The target is a cation transporter from Bacillota, possibly a single domain of it.

Target sequence: MKKETLEVTGMTCAACAKAVERHVNKVPGVVSANVNLATERLTVEYDETAAGISDIYEAVKKAGYGIREIQKKGRLSYP

Starting antibody Fv, numbered sequentially along each chain: VH: QVQLVQSGAEVKKPGSSVKVSCKASGGSIRNYGASWVRQAPGQGLEWMGGILPFFDMTNYAQKFQGRVTITADESSAYMELSSLRSEDTAVYYCATSSGDPYSLLMGYWGQGTLVTVSS VL: DIQMTQSPSTLSASVGDRVTITCRASQNIYRYLAWYQQKPGKAPNLLIYKASTLQTGVPSRFSGSGSGTEFTLTISSLQPDDLATYYCQQLSSSFTFGQGTKVEVK

Predicted complex (target, then binder):
Amino acid sequence: MKKETLEVTGMTCAACAKAVERHVNKVPGVVSANVNLATERLTVEYDETAAGISDIYEAVKKAGYGIREIQKKGRLSYP
Amino acid sequence: QVQLVQSGAEVKKPGSSVKVSCKASGGSIRNYGASWVRQAPGQGLEWMGGILPFFDMTNYAQKFQGRVTITADESSAYMELSSLRSEDTAVYYCATSSGDPYSLLMGYWGQGTLVTVSS
Amino acid sequence: DIQMTQSPSTLSASVGDRVTITCRASQNIYRYLAWYQQKPGKAPNLLIYKASTLQTGVPSRFSGSGSGTEFTLTISSLQPDDLATYYCQQLSSSFTFGQGTKVEVK
């Protein structure tokens, strides 16, 4: 089991954040996905034998949103 | 550039239903979804509901819950309002996002459809 | 539902004036707020989304600010073309509009 927190960019409404949450929850191997509206961060818990982080990136990108990884030293942005 | 064209004006009797269509060209309702907003004569804007088909999501304003049904296909959105009353006389607008990710932001608007409810 | 209260309801200003319209939400809506302009007899146009981002093609004299429960739309130098009614809309839940602010140009 892996737990990752990612920034989701491009959201313009709270319903949009919930739509991303629903879409990611449908990815095989994902146990839970939650969006914090205040921080616009997606937290995903998944079985890494069934899904990879790239599957989650693709789900968010297919929904038309960006992802920005959160790191200890700094922030990477995917435009 | 997306353009939204709505169906023509309608005159309805109280107790009947109306279905307004909204056809997108240069874009996709399936990808961008749609919202419906109405404006009674001389009044402000009132959000009725919206649909995000890619996410299988439909959301209605509480005031219209039970009377409104919003649906979509690839190029069009539809709003049906039942049990019409005279206070439902308004211009009905559809709107969609402006090339943004799938969202209910109302970036582009249709021309509006006047629905008149009278005896 | 989240109530959106605009002030003032009507304002009258001269060409060149700085105009400020306030929108207050009954609860926290973060930055999920949009501003619209509606000219008489026309559909509304999106001006600003996510509190402060200008929509493509909107003149730079329009700006937005705020977060949480209090938001402002500013027109830095009012033009005759800005005669319209302005609406805020929260996009946090049930997507309610403010009641509108009618701007008249003297």

Every structure and every effect on binding below comes from computation, not experiment.

## Design 1: light Y49K

Q: Light Y49, a framework residue, rests against target T12. Is the predicted effect of Y49K on affinity positive, negative, or null?

A: Null, most likely. The lysine makes no lasting contact with the target, which suggests the tyrosine's contact is worth little. The starting antibody remains the working design.

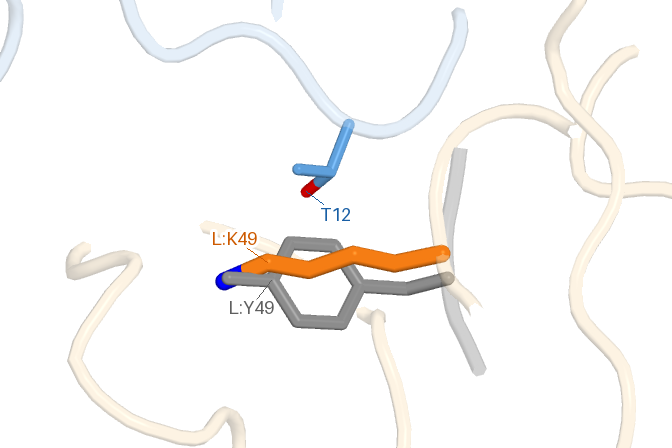
Light Y49K beside target T12, with the old side chain in gray, the new one in orange and the target in blue. Each close-up shows one of several predicted models, with close polar atoms joined by dashes; only those that persist from model to model count as bonds in the text.

## Design 2: light L91I

Q: In CDR-L3, light L91 touches target C13 and shares a backbone-to-backbone hydrogen bond with target A14. True or false: relative to the working design, L91I is predicted to favor binding.

A: False; it is predicted to disfavor binding, so leucine stays. The complex cannot be modelled reliably, leaving the new contacts unknown. Isoleucine branches closer to the backbone and may crowd that hydrogen bond.

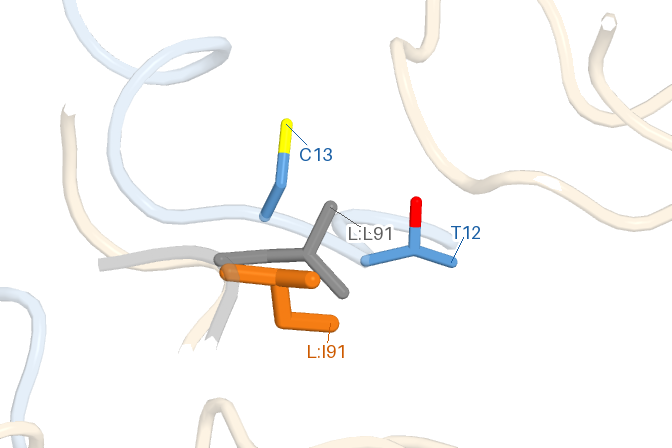
Light L91I with target T12 and C13.

## Design 3: heavy F55V and M57V

Q: In CDR-H2, heavy F55 lies against target A19, H23 and A63, and heavy M57 against target A19 and R22. Is F55V with M57V predicted to improve on the working design?

A: No, a step backward, and both are dropped. No dependable structure emerges. Valines may be too short to reach these helical target residues, though neither substitution can be blamed alone.

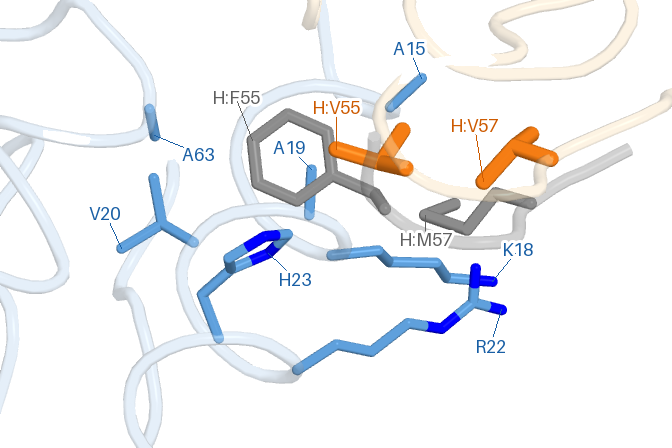
Heavy F55V and M57V near target A19, R22, H23 and A63.

## Design 4: heavy M57Y and light Y32M

Q: Heavy M57 meets target A19 and R22. Light Y32, in CDR-L1, covers target T12 and C13 and hydrogen-bonds to target E40. Is heavy M57Y with light Y32M likely to harm predicted binding?

A: Yes, likely harmful, and neither is kept. The antibody's placement becomes uncertain. Methionine lacks the hydroxyl for bonding to target E40, but the bulkier ring at heavy 57 could also be responsible.

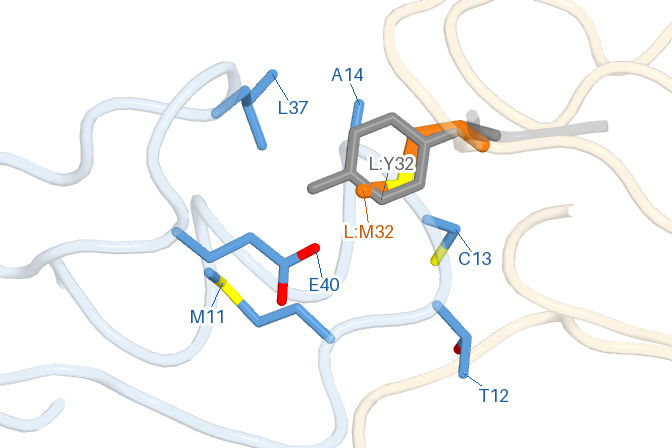
Light Y32M with target T12, C13, L37 and E40.

## Design 5: heavy F54S

Q: Heavy F54, in CDR-H2, sits against target H23, K62 and A63. Rate the predicted effect of F54S: helps, hurts, or neutral?

A: Hurts, so phenylalanine stays. There is no trustworthy structure to inspect, but a small polar serine probably cannot cover the helical surface that the ring does.

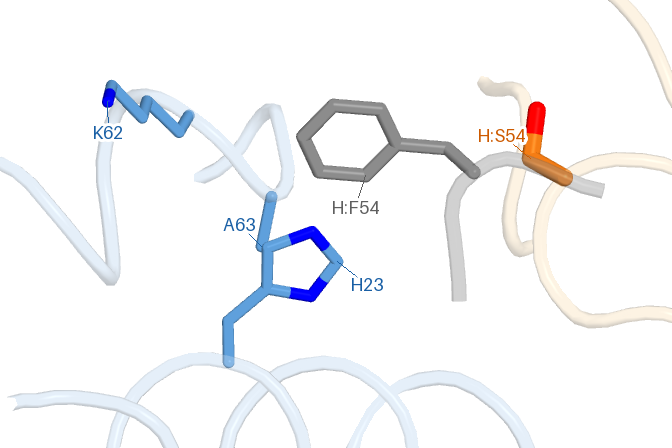
Heavy F54S with target H23, K62 and A63.

## Design 6: light S92V

Q: Light S92, in CDR-L3, only grazes target A14 and A15. Choose one label for the predicted effect of S92V: beneficial, detrimental, or neutral.

A: Beneficial, and S92V joins the working design. The valine itself just brushes target A14. Elsewhere, heavy F55 gains a backbone hydrogen bond to target R22 and heavy L104 meets target A15, while light F95 loses target C13. The gain may therefore come from a small shift in how the antibody sits.

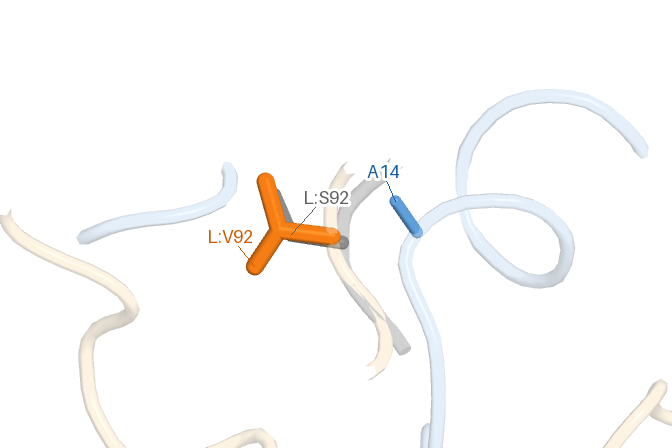
Light S92V beside target A14.

## Design 7: heavy L52I and L105R

Q: Heavy L52, in CDR-H2, hardly reaches target A15, while heavy L105, in CDR-H3, leans on target T12. Is L52I with L105R positive, negative, or null for predicted affinity?

A: Negative, most likely, so both leucines stay. The isoleucine holds no steady contact, and the arginine only skims target T12. Light V92 settles against target A14, but heavy M57 loses target K18 and A19, and heavy P101 loses target G10. Looser packing is a plausible cause, arising from either substitution or both.

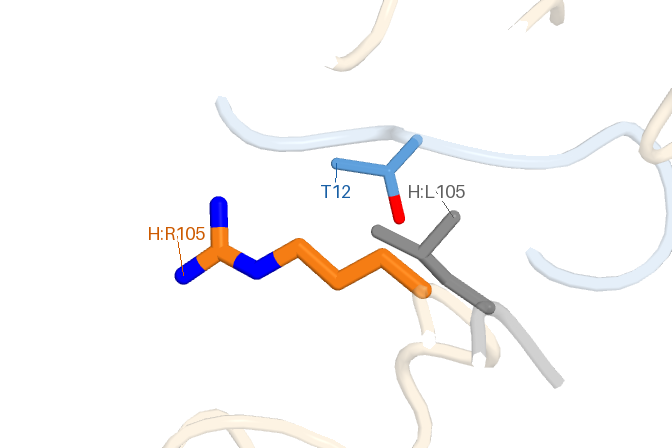
Heavy L105R beside target T12.

## Design 8: heavy Y102R

Q: Heavy Y102, in CDR-H3, lies over target A63 and G64, and its backbone hydrogen-bonds to target Y65. True or false: Y102R is predicted to favor binding.

A: True, by a large margin, and it enters the working design. Arginine keeps the bond to target Y65 and adds one to the backbone of target A63. Here a target helix gives way to a loop, and such helix ends often expose carbonyl oxygens that would suit a positively charged hydrogen-bond donor.

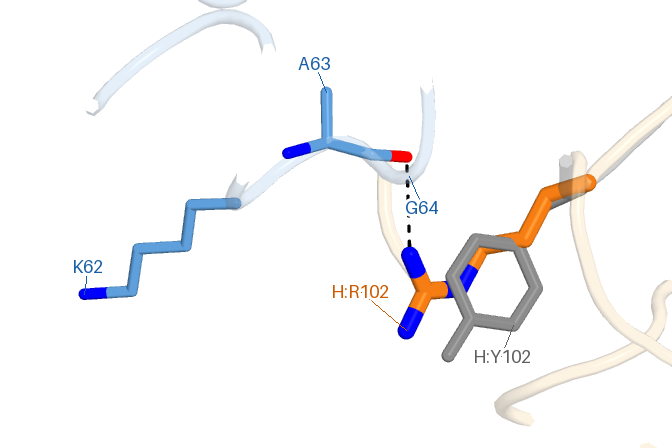
Heavy Y102R with target K62, A63 and G64.

## Design 9: light V92E

Q: Light V92 makes only glancing contact with target A14. Is V92E predicted to be an improvement on the working design?

A: No, a large step backward, so valine stays. Glutamate brushes target A14 and L37, and heavy R102 gains contact with target A63. These contacts do not explain the drop, though placing a charge beside nonpolar residues may be costly.

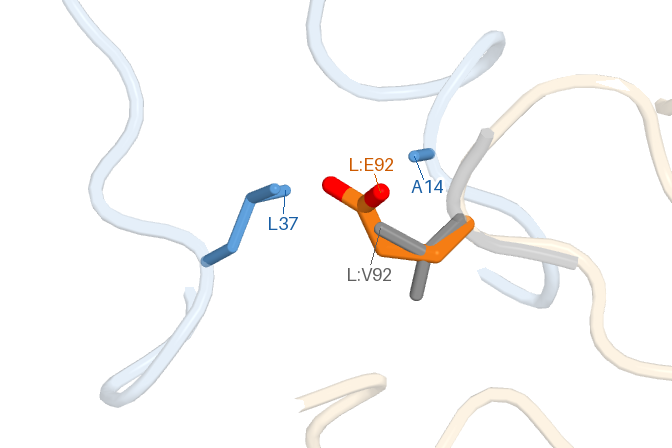
Light V92E with target A14 and L37.

## Design 10: heavy S103D

Q: Heavy S103, in CDR-H3, hydrogen-bonds to target T12. Is S103D expected to be harmful to binding?

A: Yes, likely harmful, and it is dropped. Aspartate keeps that bond and also touches target C16, but heavy R102 loses its bond to the backbone of target A63. The added charge or bulk may disturb the neighboring arginine.

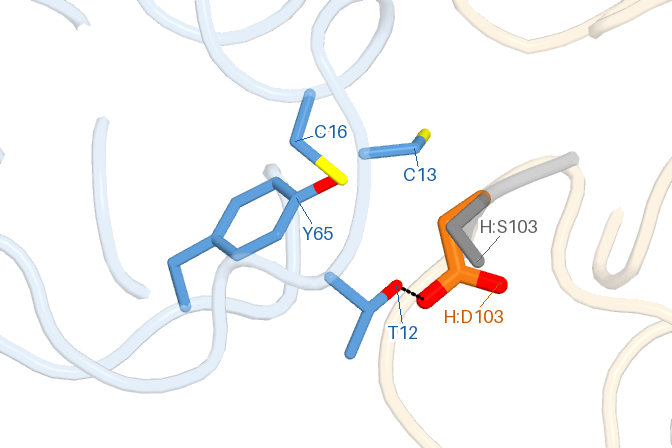
Heavy S103D with target T12, C13, C16 and Y65.

## Design 11: heavy S103L

Q: Heavy S103L replaces the same serine, the partner of target T12, with leucine. Rate its predicted effect: helps, hurts, or neutral?

A: Hurts badly, so serine stays. Leucine reaches target Y65 but gives up the hydrogen bond. Heavy L104 also loses target A15, while light V92 gains contact with target A14. Nonpolar bulk seems a poor trade for a small polar group here.

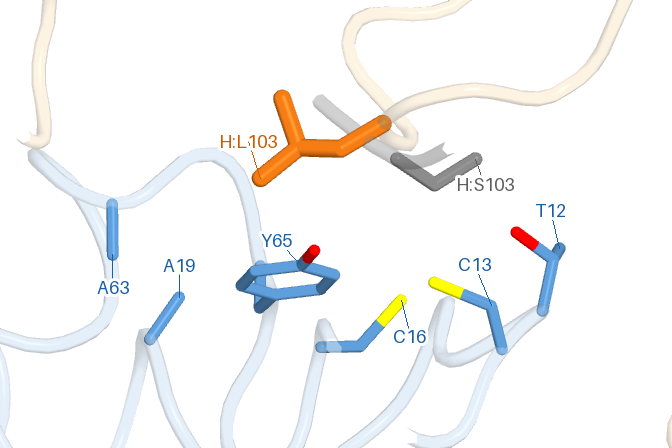
Heavy S103L near target T12, C16, A63 and Y65.

## Design 12: heavy L52M and P101A

Q: Heavy L52 scarcely meets target A15, and heavy P101, in CDR-H3, rests on target G10 and Y65. Choose one predicted label for L52M with P101A: beneficial, detrimental, or neutral.

A: Beneficial, and both join the working design. Methionine now sits against target A15, while alanine has no persistent target contact. The longer methionine may fill a gap, or removing proline may relax CDR-H3. Their contributions cannot be separated.

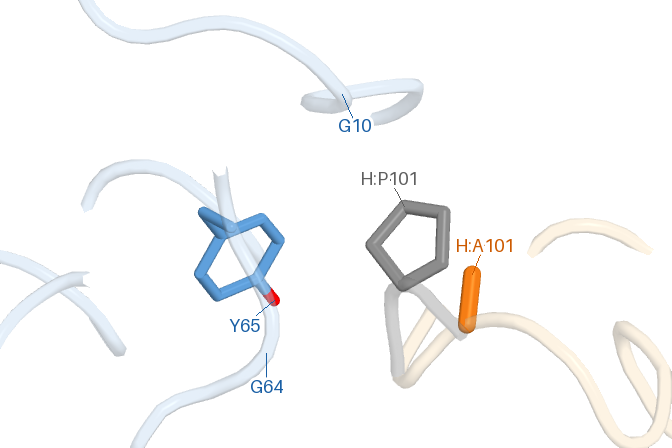
Heavy P101A with target G10, G64 and Y65.

## Design 13: heavy S103R and light Y49K

Q: Heavy S103 hydrogen-bonds to target T12, which light Y49 also touches. Is heavy S103R with light Y49K positive, negative, or null for predicted affinity?

A: Negative, most likely, and neither is kept. The arginine bonds to the backbones of target G10 and G64 and touches target Y65, while the lysine finds no stable partner. Light Y32 adds contacts with target M11 and L37, and light F95 regains target C13.

However, heavy 103 no longer bonds to target T12, heavy R102 loses its bond to target A63, and heavy L104 leaves target A15. Since light Y49K alone looks neutral in the starting antibody, the arginine is the likelier cause, perhaps by displacing its neighbors.

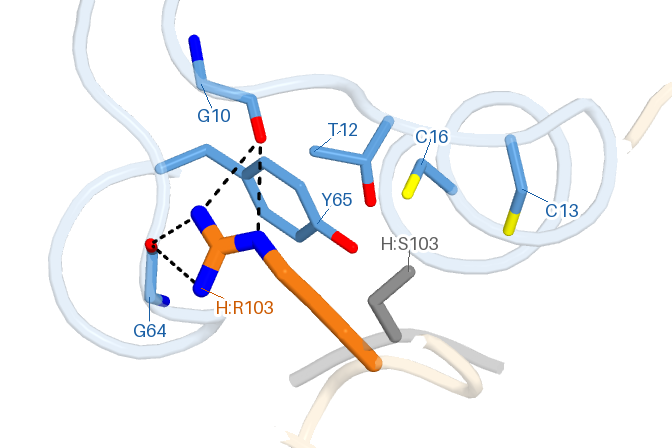
Heavy S103R near target G10, T12, G64 and Y65.

## Design 14: light Y32A

Q: Light Y32 now contacts target T12, C13 and L37 and hydrogen-bonds to target E40. True or false: Y32A is predicted to favor binding.

A: False; it is predicted to disfavor binding strongly, so tyrosine stays. Alanine keeps none of those contacts. Light K50, in CDR-L2, also trades its bond to the backbone of target M11 for contact with target T12. The tyrosine probably both anchors this patch and helps position that lysine.

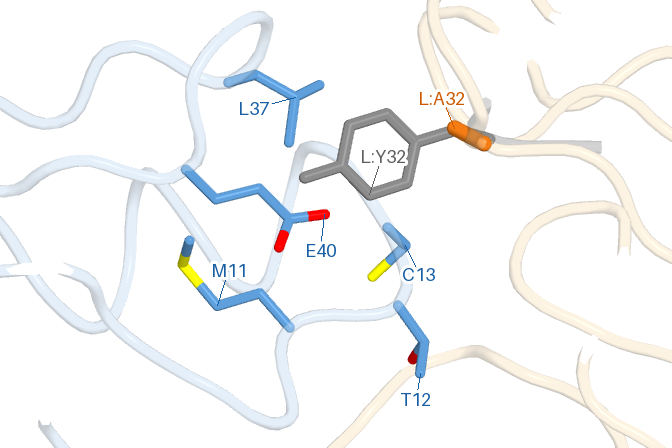
Light Y32A with target M11, T12, C13, L37 and E40.

## Design 15: light Y30L

Q: Light Y30, in CDR-L1, lies against target L37 and A38. Is Y30L predicted to improve on the working design?

A: No, roughly equal, and the working design is unchanged. Leucine touches the same residues, suggesting that this target loop needs nonpolar cover but not necessarily a ring.

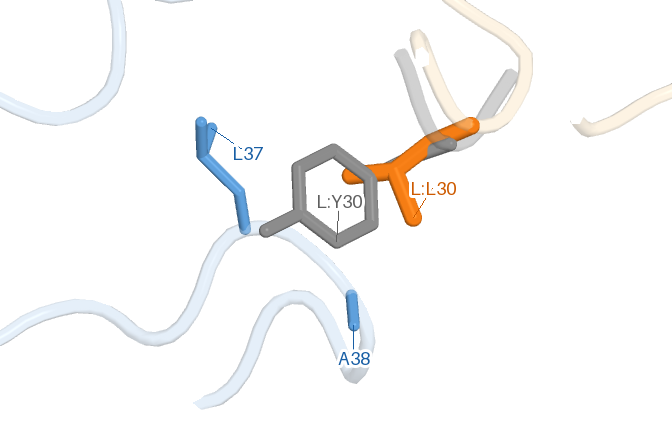
Light Y30L with target L37 and A38.

## What this target wants

The best design is design 12, which carries light S92V and heavy L52M, P101A and Y102R. It is predicted to bind far better than the start, and its interface is modelled with confidence.

Its sequence: VH: QVQLVQSGAEVKKPGSSVKVSCKASGGSIRNYGASWVRQAPGQGLEWMGGIMPFFDMTNYAQKFQGRVTITADESSAYMELSSLRSEDTAVYYCATSSGDARSLLMGYWGQGTLVTVSS VL: DIQMTQSPSTLSASVGDRVTITCRASQNIYRYLAWYQQKPGKAPNLLIYKASTLQTGVPSRFSGSGSGTEFTLTISSLQPDDLATYYCQQLVSSFTFGQGTKVEVK

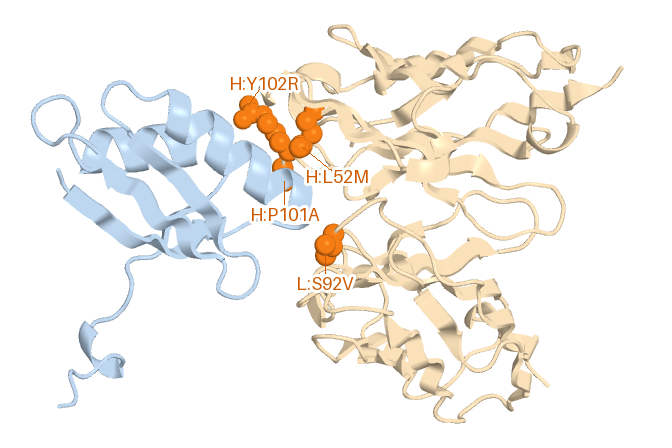
The whole final complex, with the target in pale blue, the antibody in pale orange and the substituted side chains as orange spheres.

Around the target's T12 and C13 loop, the predictions favor tyrosine at light 32, reaching target E40 alongside a salt bridge from light K50. They also favor leucine over isoleucine at light 91, nonpolar valine at light 92, and a small, uncharged hydrogen-bonding serine at heavy 103.

Along the target's helices, they favor arginine at heavy 102, which in the best design bonds to the backbones of target K62 and A63. Large nonpolar side chains suit CDR-H2: heavy F54 and, on evidence from paired substitutions only, heavy M52, F55 and M57.

Light 30 tolerates leucine and light 49 tolerates lysine. The predictions argue against glutamate at light 92, larger or charged residues at heavy 103, and small side chains in place of the rings at light 32 or heavy 54.